A leucine on a strand of dihydroorotate dehydrogenase from Bacillota lies in the middle of the site bound by this modelled antibody Fv, where both VH and VL reach it. Other nonpolar strand residues surround it, flanked by loops and a lysine-rich helix.

Target sequence: MNILIVGGDRLDNIKNKLNKCGINKVNHITGRKKGDKKIEIPKNTDVVLVLTDFIGHSMTEIIKKQSKKNHTLIMFSKRSWICIEENIKNIFID

Starting design: VH: EVQLVESGGGLVQPGRSLRLSCTASGFDFEYYSMDWVRQAPGKGLEWVAEIDNEFWDYHTEYAESVKGRFTISRDDSKSIVYLQMNSLRTEDTALYYCTRVFSEETPGGIRIGMDVWGKGTTVTVSS VL: DIQMTQSPSSVSASVGDRVTITCRASQSVFKLLNWYQQKPGKAPKLLIYKASTLQSGVPSRFSGSGSGTDFTLTISSLQPEDFASYFCQQSRSNRFTFGGGTKVEME

Co-folded model of the target and the binder:
């Protein structure tokens, strides 16, 4: 299963905990408002996780539009592991 | 009390139009995605259309069988969702349900399921 | 679109029986699978969402399991009010699709 995390600068703890749940394909976009890189959701992405505490409005709108165009599932969560774990396990992890 | 009340059904000839309305009460309508589901006599359930809330810019999707003929819309100030049905065919004959869809998260989380259903309004398309 | 294949199409059972209904998706829907109950002349009622979570007010004799493509609804001890049609529905896609339904009727 492939997750794209959008937002936050350092996610090592969250990535490690996702790996322990069996989610080993974790991509990350920092969500910097002024980044010059074209933002693209990777084609093999099963879900986009947007960290609402660490992302700008313009980046959020770009990701929302791409998720609808690509039919990619998108979730919004605070950065805390408790919130992320609850959402991910209830939908994606058996 | 959470309620959805459909209206606007009736008997019409093929090729004609109808507009269905669904009036919502008892909840904050503007935060929910709303769907139409139909059931032909003696048949199963068929999803027809969805309209998301303002967070998703009122994004819509349609079943392939109705795309181009049906239009879903909503008026959040009145708590009403509409289904404009044009170029009606005999196979559109069904009981049409309005449904409320709840999502996993706010704002704009994954659409999870249809937790409130109206009683439906009957559309009969016959010569 | 994601196709949902539901089986059996009908089952005859008696009060007290354990009833099992299966649903298969044409592609993974993760746990985004719901079950609805519909009694004759009534609107459908949500029983279970996200594969295994009971909706409020639903008796504990109902349970759901599965993830990915294969899902099961179980009624552990059928009651008279459980004679009805049951539908699975995926919510992985915004374009919802239903299984064909299973009619549970009195033997």
């Amino acid at each position: 299963m492939n997750i794209l995390i959008v937002g936050g600068d350092r996610l090592d703890n969250i990535k490690n905990k996702l790996n322990k749940c069996g989610i080993n394909k974790v991509n990350h976009i920092t969500g910097r408002k002024k980044g010059d890189k074209k933002i693209e959701i990777p084609k093999n992405t099963d879900v986009v996780l947007v960290l609402t505490d660490f992302i700008g409005h313009s980046m959020t709108e770009i990701i929302k539009k791409q998720s609808k165009k690509n039919h990619t599932l998108i979730m919004f969560s605070k950065r805390s592991w408790i919130c992320i774990e609850e959402n991910i396990k209830n939908i994606f992890i058996d | 009390e959470v309620q959805l009340v459909e209206s606007g059904g009736g008997l019409v000839q093929p090729g004609r139009s109808l507009r269905l309305s669904c009036t919502a009460s008892g909840f904050d309508f503007e935060y929910y995605s709303m769907d139409w589901v139909r059931q032909a006599p003696g048949k199963g359930l068929e999803w027809v259309a969805e309209i998301d809330n303002e967070f998703w810019d009122y994004h819509t999707e349609y079943a392939e069988s109705v795309k181009g003929r049906f239009t879903i819309s909503r008026d959040d100030s009145k708590s009403i969702v509409y289904l404009q049905m044009n170029s009606l065919r005999t196979e559109d004959t069904a009981l049409y349900y309005c449904t409320r869809v709840f999502s996993e998260e706010t704002p704009g989380g994954i659409r999870i399921g249809m937790d409130v259903w109206g009683k439906g309004t009957t559309v009969t398309v016959s010569s | 679109d994601i196709q949902m294949t539901q089986s059996p199409s009908s089952v005859s059972a008696s009060v007290g029986d354990r009833v099992t209904i299966t649903c298969r998706a044409s592609q993974s829907v993760f746990k985004l699978l719901n079950w609805y109950q519909q009694k004759p002349g009534k609107a459908p009622k949500l029983l279970i969402y996200k594969a295994s979570t009971l909706q409020s007010g639903v008796p504990s004799r109902f349970s759901g399991s599965g993830s990915g493509t294969d899902f099961t609804l179980t009624i552990s001890s059928l009651q008279p009010e459980d004679f009805a049609s049951y539908f699975c529905q995926q919510s992985r896609s915004n374009r919802f699709t239903f299984g064909g339904g299973t009619k549970v009727e009195m033997e």

All structures and outcomes here are computed rather than measured, so real binding may differ. Numbering is sequential along each chain and follows no antibody scheme. The central leucine is target Leu73, and each round tests one or more replacements on the running best, initially the starting design.

## Round 1: VH His59

Can glutamine stand in for histidine in CDR-H2, as VH His59Gln? Predicted affinity falls, and histidine stays. Both side chains rest against target Lys68, but in the variant that lysine loses its salt bridge to VH Asp52 and its contact with VH Trp56. A new salt bridge between VH Asp57 and target Lys64 apparently fails to compensate. The histidine ring may help hold Lys68 among its partners.

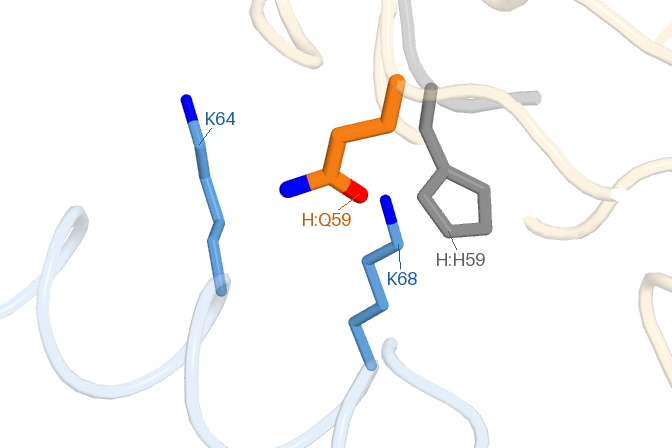
VH His59Gln beside target Lys64 and Lys68, with the old side chain gray, the new one orange and target residues blue. These views use one predicted model apiece and draw its polar contacts as dashes; the discussion ignores those that don't recur across predictions.

## Round 2: VL Phe30

What happens when VL Phe30Thr puts a small, polar side chain in CDR-L1? The variant ranks far worse and is dropped. Phenylalanine lies against target Met1, Asp46, Leu73 and Phe92, a mostly nonpolar patch. Threonine is probably too short to cover it, although the variant cannot be placed reliably enough to tell.

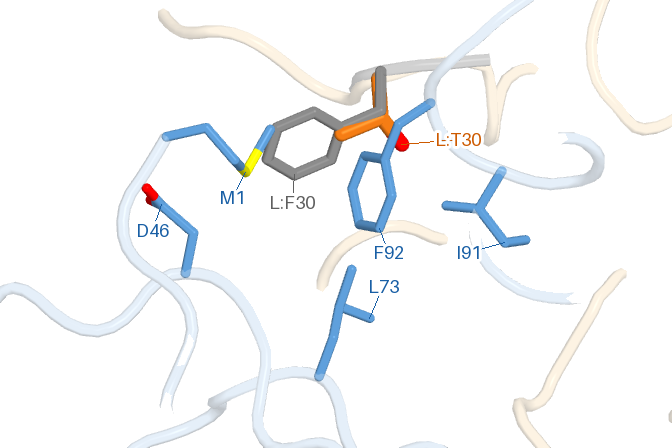
VL Phe30Thr with target Met1, Asp46, Leu73 and Phe92.

## Round 3: CDR-H3 and CDR-L1

How does the nonpolar set VH Glu104Leu + VH Ile110Leu + VL Leu32Phe fare? It is predicted to be strongly deleterious, so none of it is kept. In the running best, VH Glu104 meets target Ile91, VH Ile110 meets target Leu73 and Met75, and VL Leu32 spans target Leu73 and Ile91. The variant yields no dependable complex. Its new shapes may fit these strands poorly, but no single replacement can be blamed.

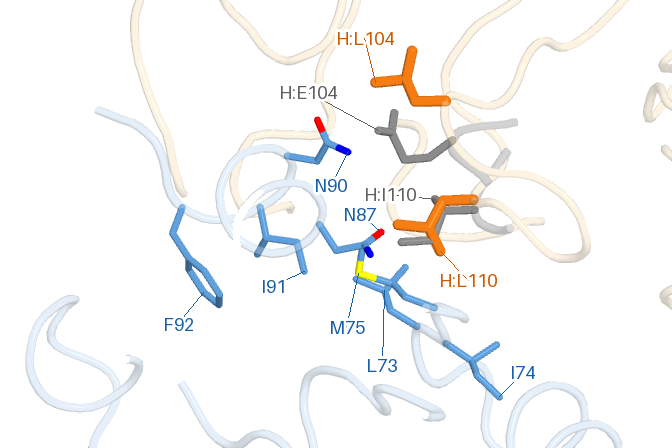
VH Ile110Leu and VH Glu104Leu near target Leu73, Met75, Asn87 and Ile91.

## Round 4: VL Arg92

Does a large aromatic ring suit CDR-L3, as VL Arg92Trp? Predicted binding is much weaker, and arginine remains. The arginine leans on target Leu73, which might seem a natural partner for tryptophan, yet the variant's position on the target is uncertain. A rigid double ring may not fit where a flexible chain does.

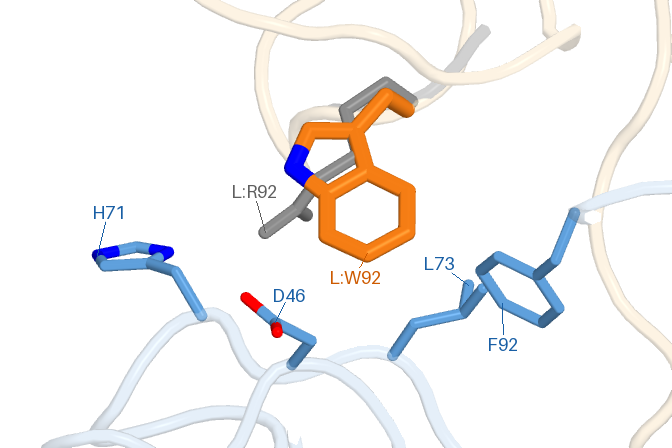
VL Arg92Trp with target Asp46, His71, Leu73 and Phe92.

## Round 5: VH Asp52

What does lengthening an acid in CDR-H2, through VH Asp52Glu, do? It is predicted to be neutral, leaving the running best unchanged. Either acid forms a salt bridge with target Lys68, whose flexible side chain presumably accommodates the extra methylene group.

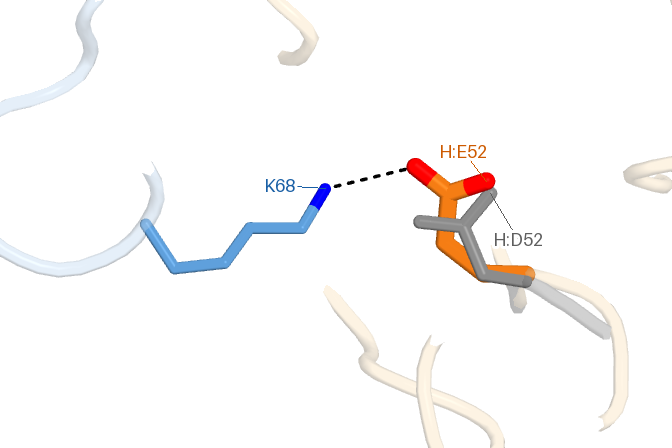
VH Asp52Glu beside target Lys68.

## Round 6: VL Phe30

Can a different ring serve in CDR-L1, as VL Phe30His? This replacement is expected to reduce affinity and is set aside. Histidine keeps the contact with target Phe92 but gives up Met1, Asp46 and Leu73. The setback is milder than with threonine, suggesting that a flat ring does part of the job, while a larger, nonpolar one covers the patch better.

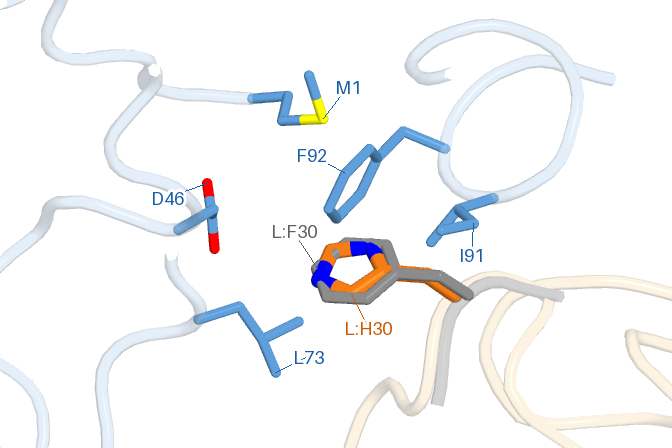
VL Phe30His among target Met1, Asp46, Leu73 and Phe92.

## Round 7: VL Phe30

What about a long, positive side chain here, VL Phe30Arg? Predicted affinity falls steeply, and phenylalanine is retained. Arginine could in principle pair with target Asp46, but no trustworthy arrangement of the complex emerges. Together with threonine and histidine, it suggests that covering target Met1, Leu73 and Phe92 matters more than offering a polar partner.

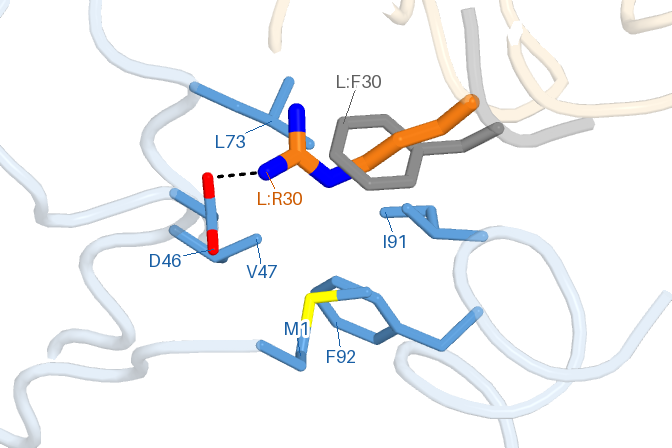
VL Phe30Arg near target Met1, Asp46, Leu73 and Phe92.

## Round 8: VH Trp56

Is an acid a good trade for an aromatic ring in CDR-H2, as VH Trp56Asp? The design ranks worse and is discarded. Tryptophan reaches from target Lys64 and Lys68 on the helix to Ile74 and Phe76 on the strand. Aspartate forms a salt bridge with Lys64 and still touches Lys68, but loses the strand, while neighbouring VH Phe55 stops packing against target Lys64 and Phe76. The charge pair seems a poor return for the lost nonpolar contact.

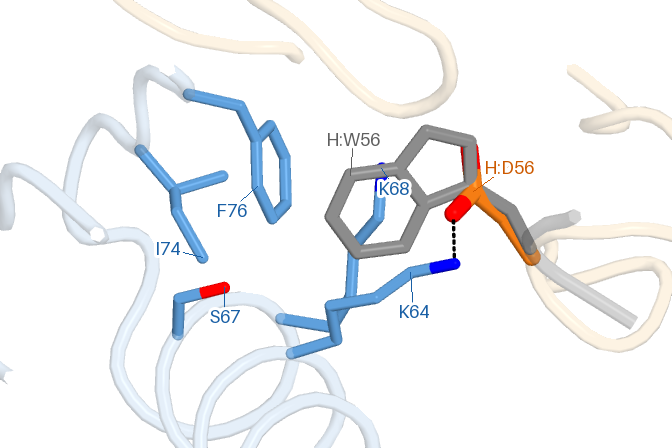
VH Trp56Asp with target Lys64, Lys68, Ile74 and Phe76.

## Round 9: VL Lys31

How does CDR-L1 respond to VL Lys31His? Predicted binding is weaker, so lysine stays. Lysine donates hydrogen bonds to the backbone of target Lys89 and Ile93. Histidine instead bonds to target Asp94 and the Ile91 backbone, and rests against Ile93. Both keep a main-chain hydrogen bond with Ile91 and lie against Ile91 and Asp94. The contacts do not clearly explain the loss, though lysine's reach and charge may suit the backbone carbonyls better.

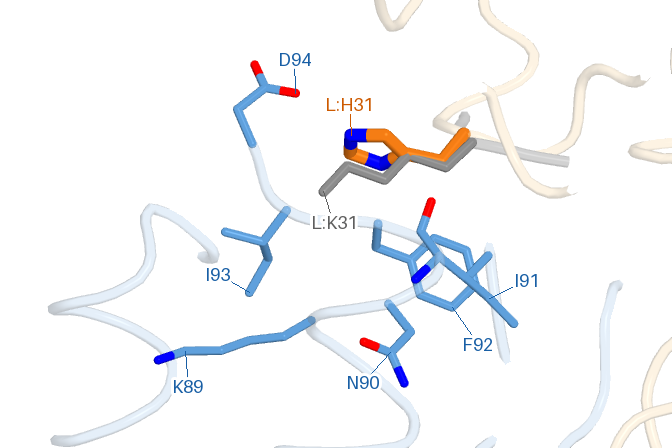
VL Lys31His beside target Lys89, Ile91, Ile93 and Asp94.

## Round 10: CDR-H2, CDR-H3 and CDR-L1

What is the net effect of VH Asp57Tyr + VH Ile112Leu + VL Leu32Val? Predicted affinity is about the same, and the set is not adopted. Tyrosine removes a negative charge near target Glu61 and lies along Glu61, Lys64 and Lys65. The shorter valine only grazes target Leu73 and Ile91, and VH position 112 has no lasting target contact either way. Gains on the helix may offset losses on the strands, but other contacts shift too, and the effects cannot be separated.

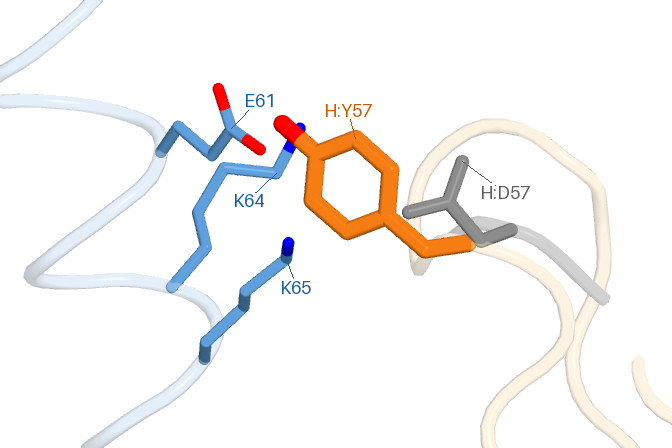
VH Asp57Tyr with target Glu61, Lys64 and Lys65.

## Round 11: CDR-H2, CDR-L1 and CDR-L3

Can aromatic bulk move between chains, through VH Trp56Ser + VL Leu32Tyr + VL Arg92Tyr? The combination is expected to reduce affinity greatly and is rejected. Serine removes the ring that covers target Ile74 and Phe76, while both tyrosines replace side chains touching target Leu73. A gap in one place and crowding in another are plausible, but with no reliable complex the cause stays open.

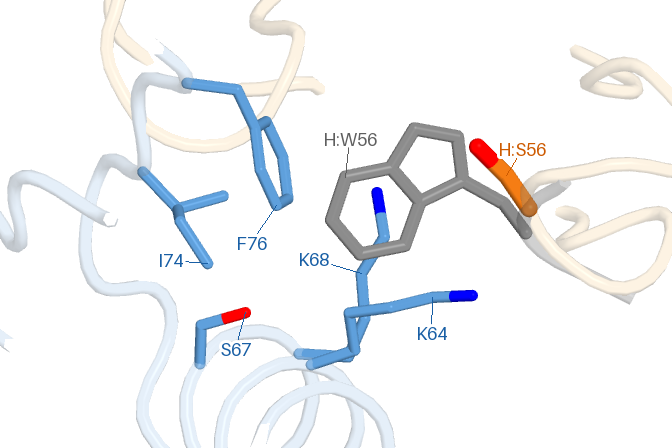
VH Trp56Ser, laid onto the earlier design's pose, with target Lys64, Lys68, Ile74 and Phe76.

## Round 12: VH Trp56

What does a smaller aromatic ring in CDR-H2, VH Trp56Phe, bring? Predicted affinity rises, and this becomes the running best. Like tryptophan, phenylalanine touches target Lys64, Lys68, Ile74 and Phe76, preserving the strand contact that aspartate loses. VH Asp57 also no longer sits close to the like-charged target Glu61, though that relief does not last. The compact ring may fit more comfortably, but its unchanged partners leave the gain largely unexplained.

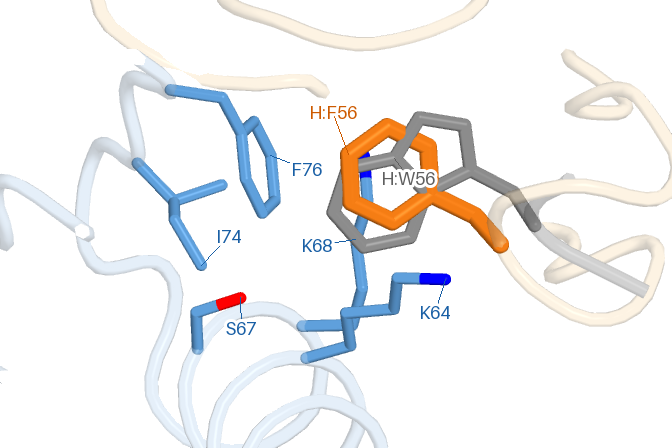
VH Trp56Phe among target Lys64, Lys68, Ile74 and Phe76.

## Round 13: VH Glu105

How does a charge reversal in CDR-H3, VH Glu105Arg, turn out? It is predicted to be beneficial and joins VH Phe56 in the running best. Glutamate's hydrogen bond to target Asn87 gives way to faint contact with Phe76 and Asn87. Elsewhere, VL Lys50 settles against target Ile91, and VL Lys31 loses its bond to the target Lys89 backbone. The arginine forms no salt bridge, and these shifts offer no clear explanation.

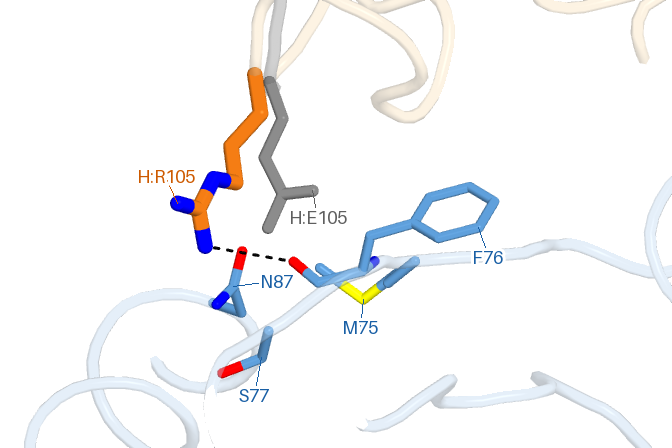
VH Glu105Arg near target Met75, Phe76 and Asn87.

## Round 14: VL Arg95

Does trimming a CDR-L3 side chain with VL Arg95Ser matter? The variant ranks about the same, so the running best is unchanged. Arginine has no stable contact with the target, and serine merely brushes target His71. Framework residue VH Glu61 also comes to rest on His71, with no evident benefit.

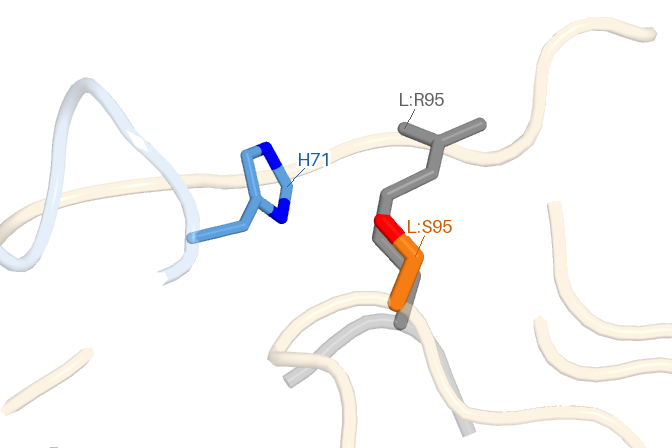
VL Arg95Ser beside target His71.

## Round 15: CDR-H3 and CDR-L3

What if that replacement comes as part of VH Thr106Gly + VH Gly108Ser + VL Arg95Ser? The set is expected to enhance affinity and is carried forward whole. VH Ser108 sits against target Phe76, which glycine only skims, and VH Phe56 firms up its contact with that ring. VL Ser93 and VH Glu61 engage target His71, while VL Lys50 leaves target Ile91 and VL Arg92 leaves target Leu73.

VH position 106 has no persistent target contact before or after, though glycine could let the loop bend differently. Since VL Arg95Ser alone is predicted to be neutral, the CDR-H3 pair probably contributes, but neither member can be credited separately.

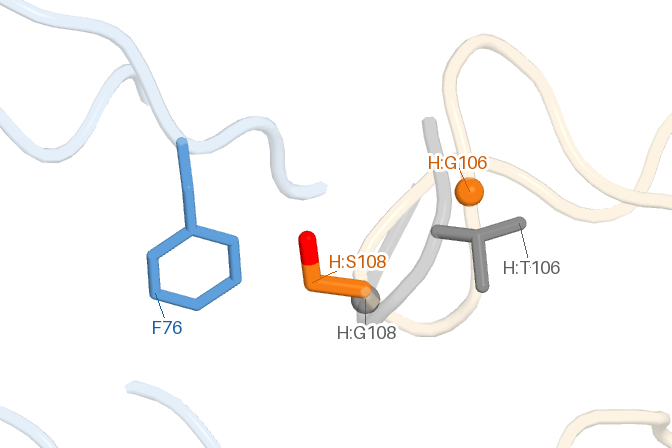
VH Gly108Ser and VH Thr106Gly with target Phe76.

## The design and its target

The overall best carries VH Trp56Phe + VH Glu105Arg + VH Thr106Gly + VH Gly108Ser + VL Arg95Ser. It ranks far better than the start, and its interface is predicted with confidence.

Final design: VH: EVQLVESGGGLVQPGRSLRLSCTASGFDFEYYSMDWVRQAPGKGLEWVAEIDNEFFDYHTEYAESVKGRFTISRDDSKSIVYLQMNSLRTEDTALYYCTRVFSERGPSGIRIGMDVWGKGTTVTVSS VL: DIQMTQSPSSVSASVGDRVTITCRASQSVFKLLNWYQQKPGKAPKLLIYKASTLQSGVPSRFSGSGSGTDFTLTISSLQPEDFASYFCQQSRSNSFTFGGGTKVEME

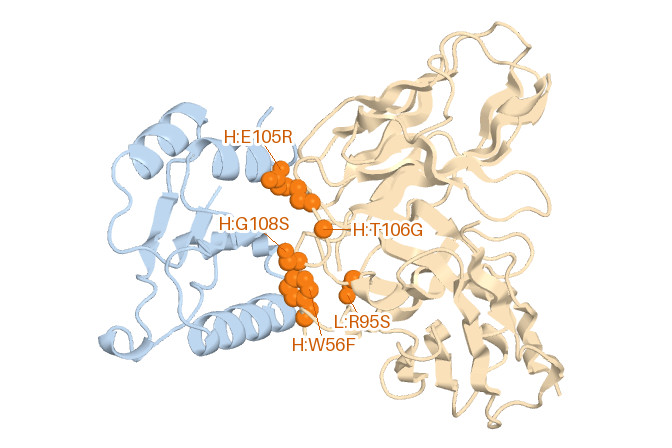
The whole final complex, with the target pale blue, the binder pale orange and side chains that differ from the start as orange spheres.

The predictions favor well-fitted nonpolar cover for the target's strands. That means phenylalanine at VL position 30 over target Leu73 and Phe92, and at VH position 56 over target Ile74 and Phe76, beside VH Phe55. The aliphatic VH Ile110 and VL Leu32 complete the cover of target Leu73, Met75 and Ile91, although neither is tested alone.

Around this core, the predictions favor an acid of either length at VH position 52 and histidine at VH position 59 for target Lys68, with lysine at VL position 31 for the target backbone. Arginine suits VL position 92, where it ends up paired with target Asp46. In CDR-H3 they favor VH Arg105, with Gly106 and Ser108 supported only as a set alongside VL Ser95.

They argue against trading the core aromatic rings for polar or charged side chains, even when an opposite charge lies nearby, and against adding bulky rings around target Leu73.